A lone cysteine sits in a strand of the target, a DUF6894 domain-containing protein from Methylobacteriaceae, at a site that mixes hydrophobic and charged side chains. The binder is an antibody Fv, numbered sequentially along each chain.

Target: MPVFFFDVCARGRLETDETGLELASAEAAYLEAYAAIPGLTAELLRAGDQAVGYSFVVTNEAERVLFEIPFHEILGRP

Starting design: VH: QITLKESGPTLVKPTQTLTLTCTFSGFSLSEKRVKISWIRQPPGKALEWLALIKGDDETYNNPSLKSRLTVTKDTSKNQVVLTMTNMDPVDTATYYCARLWIGYVIAYWGQGTLVTVSS VL: DIQMTQSPSSLSTSVGDRVTITCRASQGIDSALAWYQQKPGKAPKLLIYEASMLQSGVASRFSGSGSGTDFTFTISSLQPEDVATYFCQQAEDPPPTFGQGTKLEIK

Predicted starting complex, target first:
Amino acid sequence: MPVFFFDVCARGRLETDETGLELASAEAAYLEAYAAIPGLTAELLRAGDQAVGYSFVVTNEAERVLFEIPFHEILGRP
Amino acid sequence: QITLKESGPTLVKPTQTLTLTCTFSGFSLSEKRVKISWIRQPPGKALEWLALIKGDDETYNNPSLKSRLTVTKDTSKNQVVLTMTNMDPVDTATYYCARLWIGYVIAYWGQGTLVTVSS
Amino acid sequence: DIQMTQSPSSLSTSVGDRVTITCRASQGIDSALAWYQQKPGKAPKLLIYEASMLQSGVASRFSGSGSGTDFTFTISSLQPEDVATYFCQQAEDPPPTFGQGTKLEIK
């Protein structure tokens, strides 16, 4: 299965994913990132941070950017 | 926090070998996907990419500098070392070490060190 | 090597003006282009990657567009702190190569 990397960008900081996840497709990687945002946002709030300015940048093994997901755009949806 | 800092001589004579050390923190070269590069900028001129080393020991040198460049690492010390032979006054530049991100995109730069080559 | 041709080489304009800088690659690089800001005596700072993706923490007045060989960098409303030299960089083929830079000044 292909491997996808879930880098976190935060107000000029970059946390790179060294390990990655084996997932069936780029669509599966999108859903994985989307599903993780609420939990990560909760952890940020508990640490005195906030989700504004955070995003996932998801890449494949060829180092190509597949998509970016800003955390706040997910949380702001009715 | 990711930081990189260049150290080494600021003045070398023509024909001497330059050795520069990049000391970094906030990441490790034991991570195979990590990429460190050396880049220089002659005064008032464009940036020139010199070399790259990856956590898996893969290296790439700019072919325009042929075999003058050697890049090595010391993972336990969080260091990457650039060696450049047969220095000439045209090699006078600010030398940066940098951490790459996606492909050859440069996410983190050291502060740079000016190296002057003169007699 | 892929040559990067950047224009203009210098530009002087007023606060609040729209600034446009162009970059041309000698061969196709898809969207593998980055833009950097460099202030005197400082290292470059990444602003844009993949031609149009704004780096986290960078002001939204900066933008980029283009693909293939022709790329554009825009500052929608110039601010005093934007005085700097701006470089494009191709990230498609090693060795990565840089434009000559555009020195941006305020009148």
């Amino acid at each position: 299965m292909p491997v996808f990397f879930f880098d976190v960008c935060a107000r000029g900081r970059l946390e790179t994913d060294e390990t990655g996840l084996e997932l069936a497709s780029a669509e599966a990687a999108y859903l994985e990132a989307y599903a993780a945002i609420p939990g990560l946002t909760a952890e940020l709030l508990r640490a005195g941070d906030q989700a504004v300015g955070y995003s996932f940048v998801v890449t494949n093994e060829a180092e190509r950017v597949l998509f970016e997901i800003p955390f706040h755009e997910i949380l702001g949806r009715p | 926090q990711i930081t990189l800092k260049e150290s080494g001589p600021t003045l070398v004579k023509p024909t001497q070998t330059l050795t520069l050390t990049c000391t970094f923190s906030g990441f490790s070269l034991s991570e195979k996907r990590v990429k460190i590069s050396w880049i220089r900028q002659p005064p008032g001129k464009a940036l020139e990419w010199l070399a790259l080393i990856k956590g898996d020991d893969e290296t790439y040198n700019n072919p325009s500098l042929k075999s003058r460049l050697t890049v090595t690492k010391d993972t336990s010390k969080n260091q990457v070392v650039l060696t450049m032979t047969n220095m000439d006054p045209v090699d006078t530049a600010t030398y940066y070490c940098a951490r790459l991100w996606i492909g050859y995109v440069i996410a983190y730069w050291g502060q740079g060190t000016l190296v002057t080559v003169s007699s | 090597d892929i040559q990067m041709t950047q224009s203009p080489s210098s530009l002087s304009t007023s606060v609040g003006d729209r600034v446009t800088i162009t970059c041309r690659a000698s061969q196709g690089i898809d969207s593998a282009l980055a833009w950097y800001q460099q202030k005197p005596g400082k290292a470059p700072k990444l602003l844009i990657y993949e031609a149009s993706m704004l780096q986290s923490g960078v002001a939204s007045r900066f933008s980029g567009s283009g693909s293939g060989t022709d790329f554009t960098f825009t500052i929608s409303s110039l601010q005093p702190e934007d005085v700097a030299t701006y470089f494009c960089q191709q990230a498609e083929d090693p060795p990565p190569t840089f434009g000559q830079g555009t020195k941006l000044e305020i009148k």

Every binding verdict here rests on computed assessments of predicted structures, and nothing is measured. Each mutant is built on the baseline, the best design so far.

## Mutant 1: light-chain S56D

Light-chain S56, in CDR-L2, rests against target R11 and hydrogen-bonds to the backbone of target R11 and G12. Does S56D leave the target bound more firmly?

Result: No, less firmly, by prediction. Aspartate keeps most contacts, but a backbone-to-backbone hydrogen bond with target G12 disappears. This loop may accommodate a small neutral residue more easily.

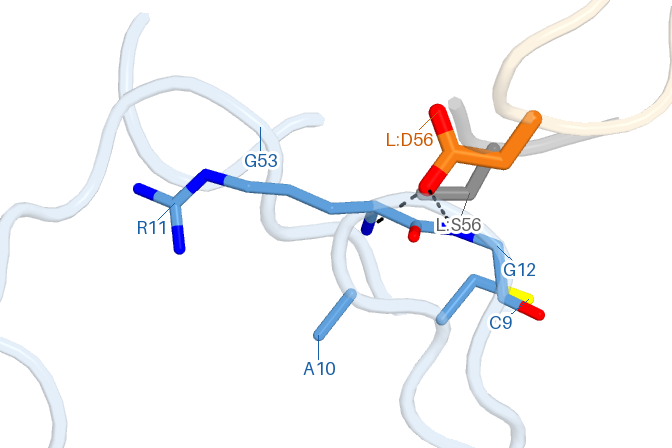
Light-chain S56D near target R11 and G12, with the old side chain gray, the new one orange and target residues blue. In every panel, a dashed line is a polar contact in that particular model; some don't hold up in repeat predictions, and the text doesn't count them.

## Mutant 2: mutations in three loops

This mutant combines heavy-chain E31Y, W101A and A107Y with light-chain S56V. Heavy-chain W101 hydrogen-bonds to target D7 and covers target C9, L14 and V57. Heavy-chain E31 meets target E18, heavy-chain A107 grazes target L14, and the serine holds target R11 and G12. What's the binding verdict?

Result: Unfavorable, with much weaker predicted binding. No reliable bound arrangement emerges. Losing the tryptophan's broad contact is a plausible cause, though no mutation is isolated.

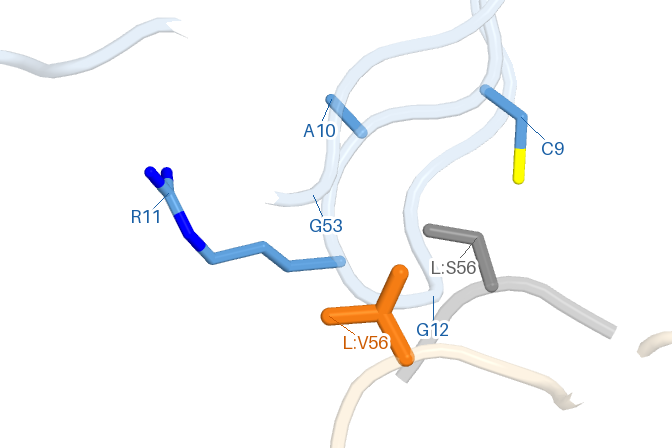
Light-chain S56V beside target R11 and G12.

## Mutant 3: mutations around the rim

Heavy-chain T59K joins light-chain S31T, E50D and P94S. Of the original residues, only light-chain E50 steadily touches the target, at V65. Is this mutant better, worse or the same as the baseline?

Result: Better in predicted binding, and all four mutations carry forward. Light-chain D50 still meets target V65, light-chain T31 brushes target R64, and light-chain Y49 gains contact with target V57. The light chain may settle more snugly, but no single mutation can take credit.

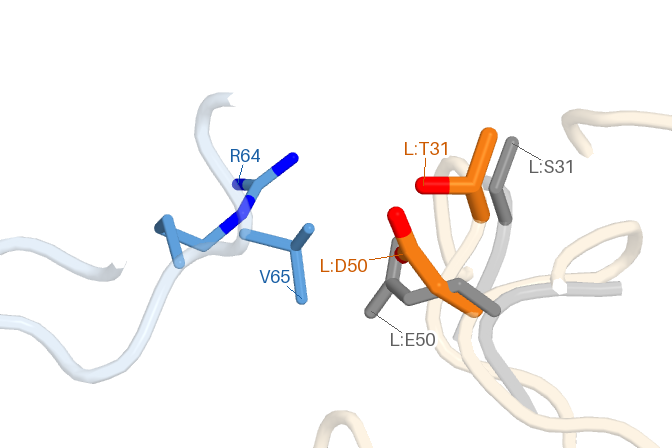
Light-chain E50D and S31T near target R64 and V65.

## Mutant 4: light-chain A32Q

Light-chain A32, in CDR-L1, makes no lasting target contact. Hypothetically, would A32Q make binding worse or better?

Result: Better, as modelled, so A32Q joins the baseline. Glutamine lies against target R64, probably spanning a gap that alanine is too short to cross.

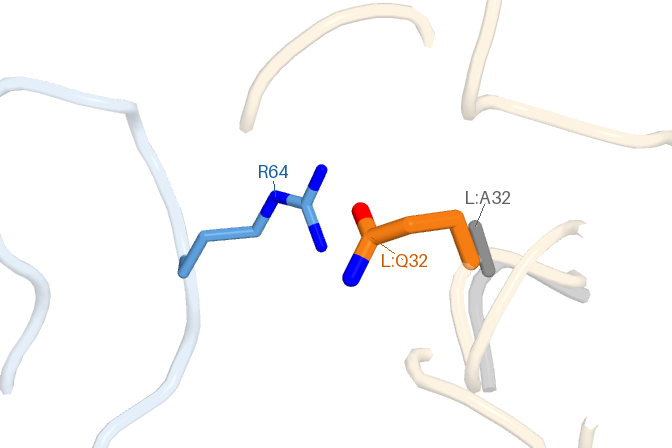
Light-chain A32Q beside target R64.

## Mutant 5: heavy-chain G103Q

Heavy-chain G103, in CDR-H3, hydrogen-bonds through its backbone to target E63. How does G103Q change binding?

Result: It leaves predicted binding about as is, and the baseline stays. Glutamine keeps that bond, leans on target E63 and bonds to the backbone of target A62. Heavy-chain R33 gains a salt bridge to target E63, while heavy-chain I102 loses target T59. Gains and loss may cancel.

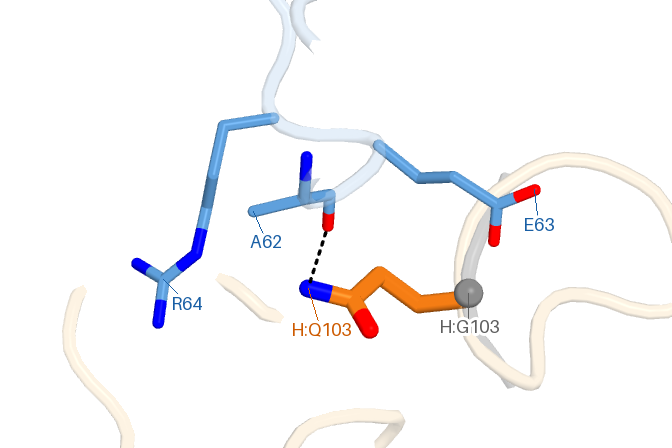
Heavy-chain G103Q near target A62, E63 and R64.

## Mutant 6: loops and framework

Heavy-chain V34D, I102V and G103Y accompany light-chain Y49F. In that order, the old residues graze target E18, contact target T59 and E63, bond to target E63, and cover target V57 and V65. Does this version improve on the baseline?

Result: No, predicted binding declines sharply. The complex is too uncertain to assign blame. One possibility is that aspartate in place of a hydrophobic valine unsettles CDR-H1.

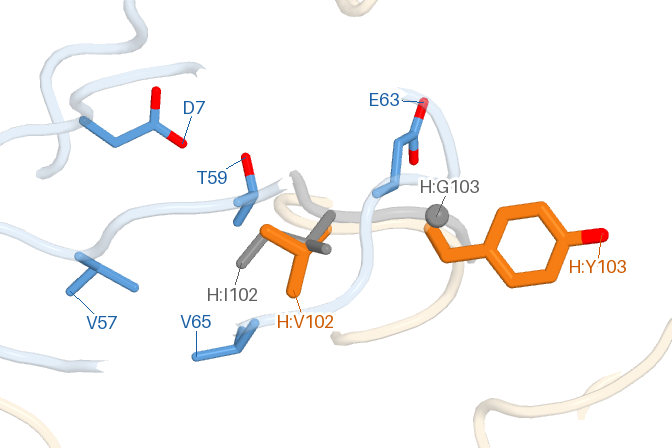
Heavy-chain I102V and G103Y near target T59, E63 and V65.

## Mutant 7: heavy-chain R33M

Heavy-chain R33, in CDR-H1, lies against target F5 and E18. Does R33M hold the target more firmly than the baseline does?

Result: No, far less firmly, by prediction, and with no dependable placement. Methionine is long and flexible but neutral, which suggests that arginine's charged tip matters beside target D17 and E18.

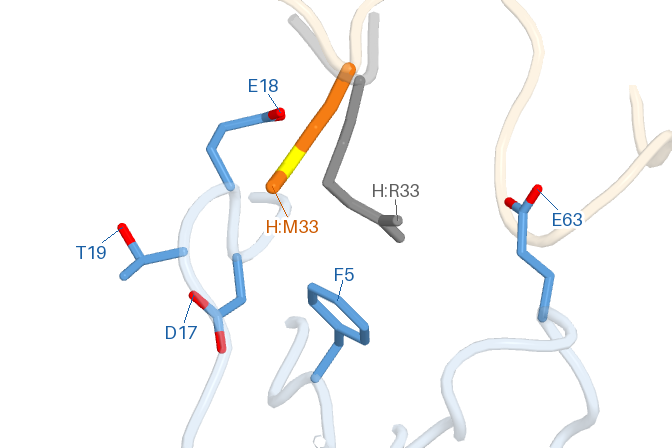
Heavy-chain R33M, laid onto the baseline's pose, near target F5, D17 and E18.

## Mutant 8: heavy-chain Y108R

Heavy-chain Y108, in CDR-H3, touches target L14 and hydrogen-bonds to its backbone. What's the verdict on Y108R?

Result: Indifferent, with no real predicted change, so tyrosine stays. Arginine makes no stable contact, and light-chain S56 shifts a hydrogen bond from target G12 to G53. The tyrosine's contacts appear dispensable.

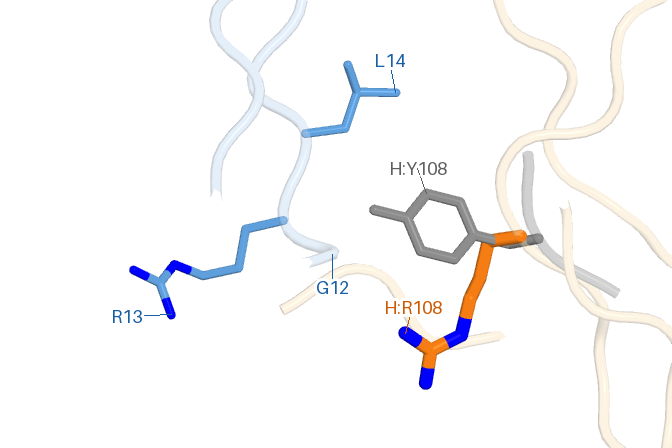
Heavy-chain Y108R near target G12, R13 and L14.

## Mutant 9: heavy-chain R33W

Heavy-chain R33W puts a large aromatic group where arginine meets target F5 and E18. Is binding better, worse or the same?

Result: Much worse, as computed, with no trustworthy binding geometry. Tryptophan could in principle pair with phenylalanine, but it may fit poorly, and it offers the nearby acids no positive charge.

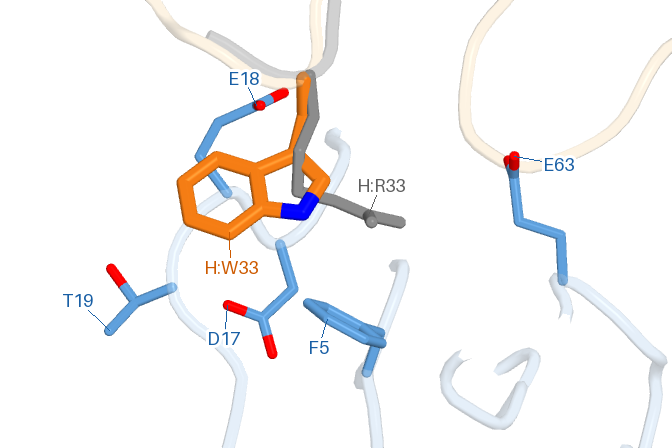
Heavy-chain R33W, overlaid on the baseline's pose, near target F5 and E18.

## Mutant 10: heavy-chain R33Y

Heavy-chain R33Y presents a ring and a hydroxyl to arginine's partners, target F5 and E18. Would it make binding worse or better?

Result: Far worse, by prediction. The model finds no convincing complex, so a hydroxyl apparently cannot stand in for arginine's charge and reach.

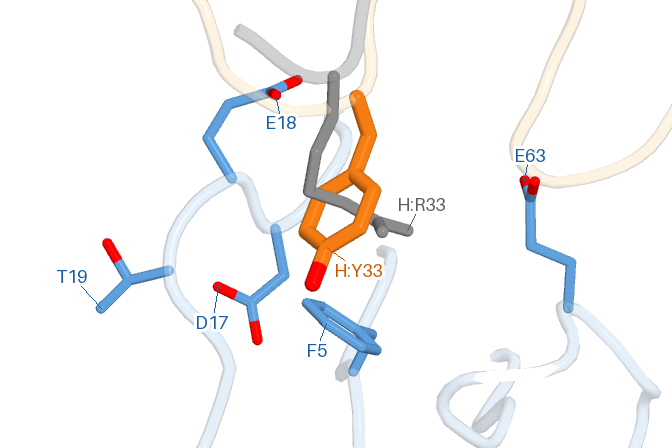
Heavy-chain R33Y, placed in the baseline's pose, near target F5 and E18.

## Mutant 11: heavy-chain G103A, light-chain Q55L

Heavy-chain G103 bonds through its backbone to target E63, while light-chain Q55, in CDR-L2, has no regular target partner. Briefly, how do G103A and Q55L together change binding?

Result: They boost predicted binding, and both enter the baseline. Alanine keeps the bond, and leucine settles on target C9 and G12. Heavy-chain W101 and light-chain S56 give up target C9, and the serine moves a bond from target G12 to G53. Hydrophobic cover for the cysteine plausibly helps, though alanine may contribute too.

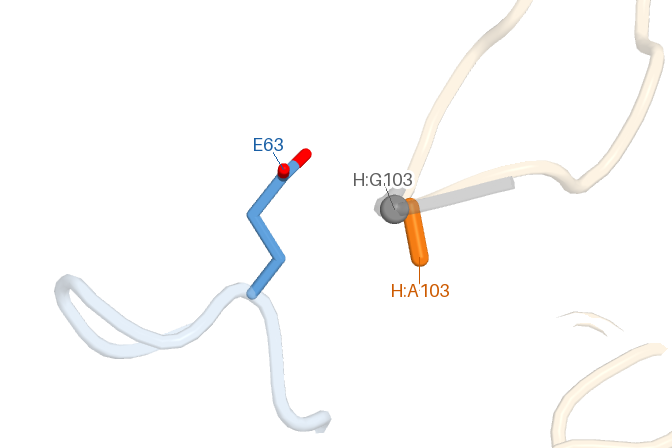
Heavy-chain G103A beside target E63.

## Mutant 12: mutations across both chains

Heavy-chain I102V comes with light-chain D30S, L55I and S56K. The old residues respectively contact target T59 and E63, brush target R64, cover target C9 and G12, and bond to target R11, G12 and G53. Does binding improve?

Result: No, modelled binding declines greatly. Valine, serine and isoleucine keep their predecessors' contacts, with isoleucine adding target L14, and heavy-chain R99 gains a salt bridge to target E18. Lysine touches target C9, G53 and Y54 but hydrogen-bonds only through its backbone, and light-chain D50 loses target V65. The missing side-chain bonds at light-chain position 56 may matter.

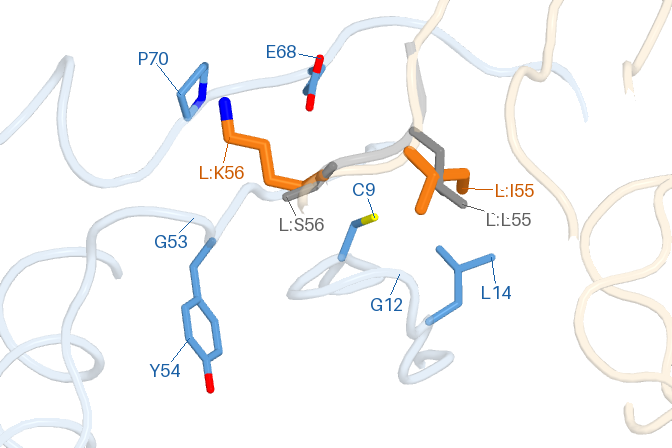
Light-chain S56K and L55I near target C9, G12, L14, G53 and Y54.

## Mutant 13: light-chain D50F

Light-chain D50, in CDR-L2, sits against target V65. Does D50F leave the target bound more firmly?

Result: No, much less firmly in the prediction. Phenylalanine touches the same valine, so the contacts do not explain the drop. Added bulk or lost charge could be responsible.

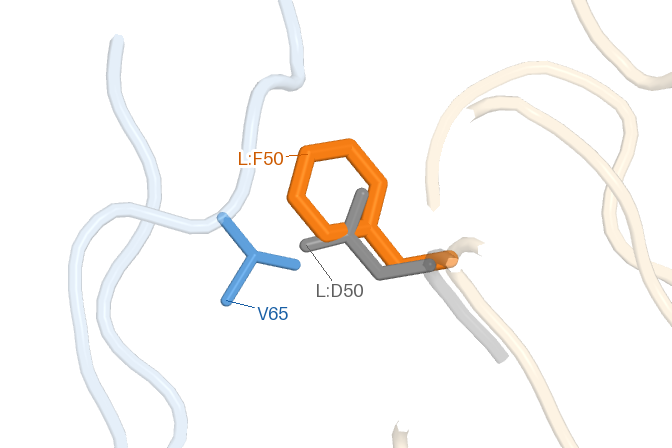
Light-chain D50F beside target V65.

## Mutant 14: heavy-chain R33K and A103H

Heavy-chain R33 now contacts target F5 and E18 and hydrogen-bonds with target D17 and E18, while heavy-chain A103 bonds to target E63. What's the verdict on R33K with A103H?

Result: Unfavorable, with far weaker computed binding. Histidine keeps its bond and rests on target E63. Lysine retains target D17 and E18 but loses F5 and the backbone bond to E18, and heavy-chain E31 also leaves target E18. Charge alone may not replace arginine, although histidine could share the blame.

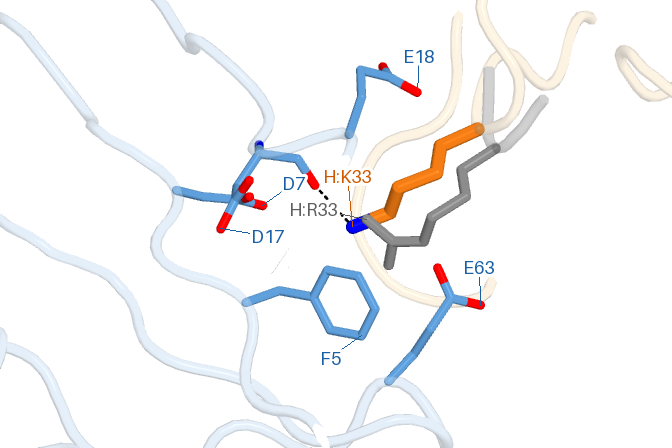
Heavy-chain R33K near target F5, D17 and E18.

## Mutant 15: redistributing charge

Heavy-chain K32E, R99T and A103R join light-chain Q32L. The old heavy-chain residues hydrogen-bond to target E18, T16 and E63 respectively, and the glutamine touches target R64. Is binding better, worse or the same?

Result: Much worse, as predicted. The bonds to target E18 and T16 vanish, as does a salt bridge from light-chain E92 to target R64. Leucine still touches target R64, and the new arginine adds contacts with target A62 and E63. Stripping positive charge from beside the target's acidic loop may outweigh those additions.

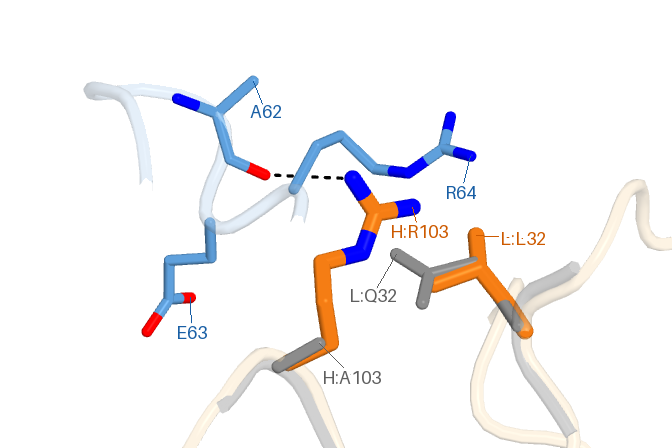
Heavy-chain A103R and light-chain Q32L near target A62, E63 and R64.

## What this target wants

The best design is mutant 11, carrying heavy-chain T59K and G103A with light-chain S31T, A32Q, E50D, Q55L and P94S. It is predicted to bind far better than the start, with moderate confidence in its interface.

Final design: VH: QITLKESGPTLVKPTQTLTLTCTFSGFSLSEKRVKISWIRQPPGKALEWLALIKGDDEKYNNPSLKSRLTVTKDTSKNQVVLTMTNMDPVDTATYYCARLWIAYVIAYWGQGTLVTVSS VL: DIQMTQSPSSLSTSVGDRVTITCRASQGIDTQLAWYQQKPGKAPKLLIYDASMLLSGVASRFSGSGSGTDFTFTISSLQPEDVATYFCQQAEDSPPTFGQGTKLEIK

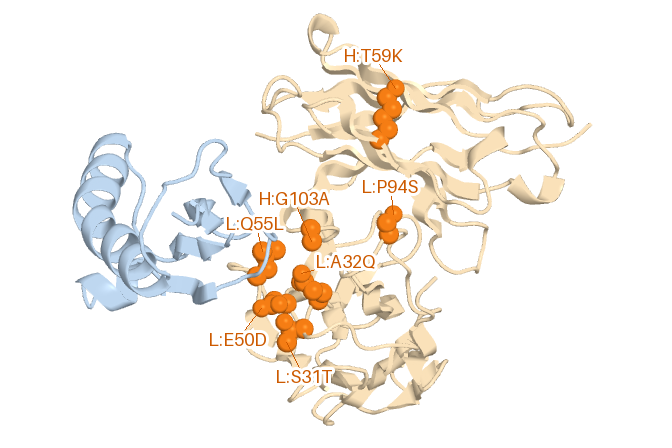
The final complex, with the target pale blue, the binder pale orange and side chains that differ from the start as orange spheres.

The predictions favor arginine at heavy-chain position 33, against target F5 and the acidic loop. The favored design also keeps heavy-chain W101 over target D7, L14 and V57, heavy-chain R99 at target T16, and heavy-chain K35 and I102 at target E63, although none is tested alone. Alanine suits heavy-chain position 103, where glutamine is also tolerated.

On the light chain, the predictions favor a glutamine at position 32 that reaches target R64, and a small, neutral hydrogen-bonding serine at 56. Leucine at 55, over target C9, and a short aspartate at 50 belong to favored combinations.

They argue against methionine or aromatics at heavy-chain position 33, phenylalanine at light-chain position 50 and aspartate at light-chain position 56. Extra contacts alone do not ensure stronger predicted binding.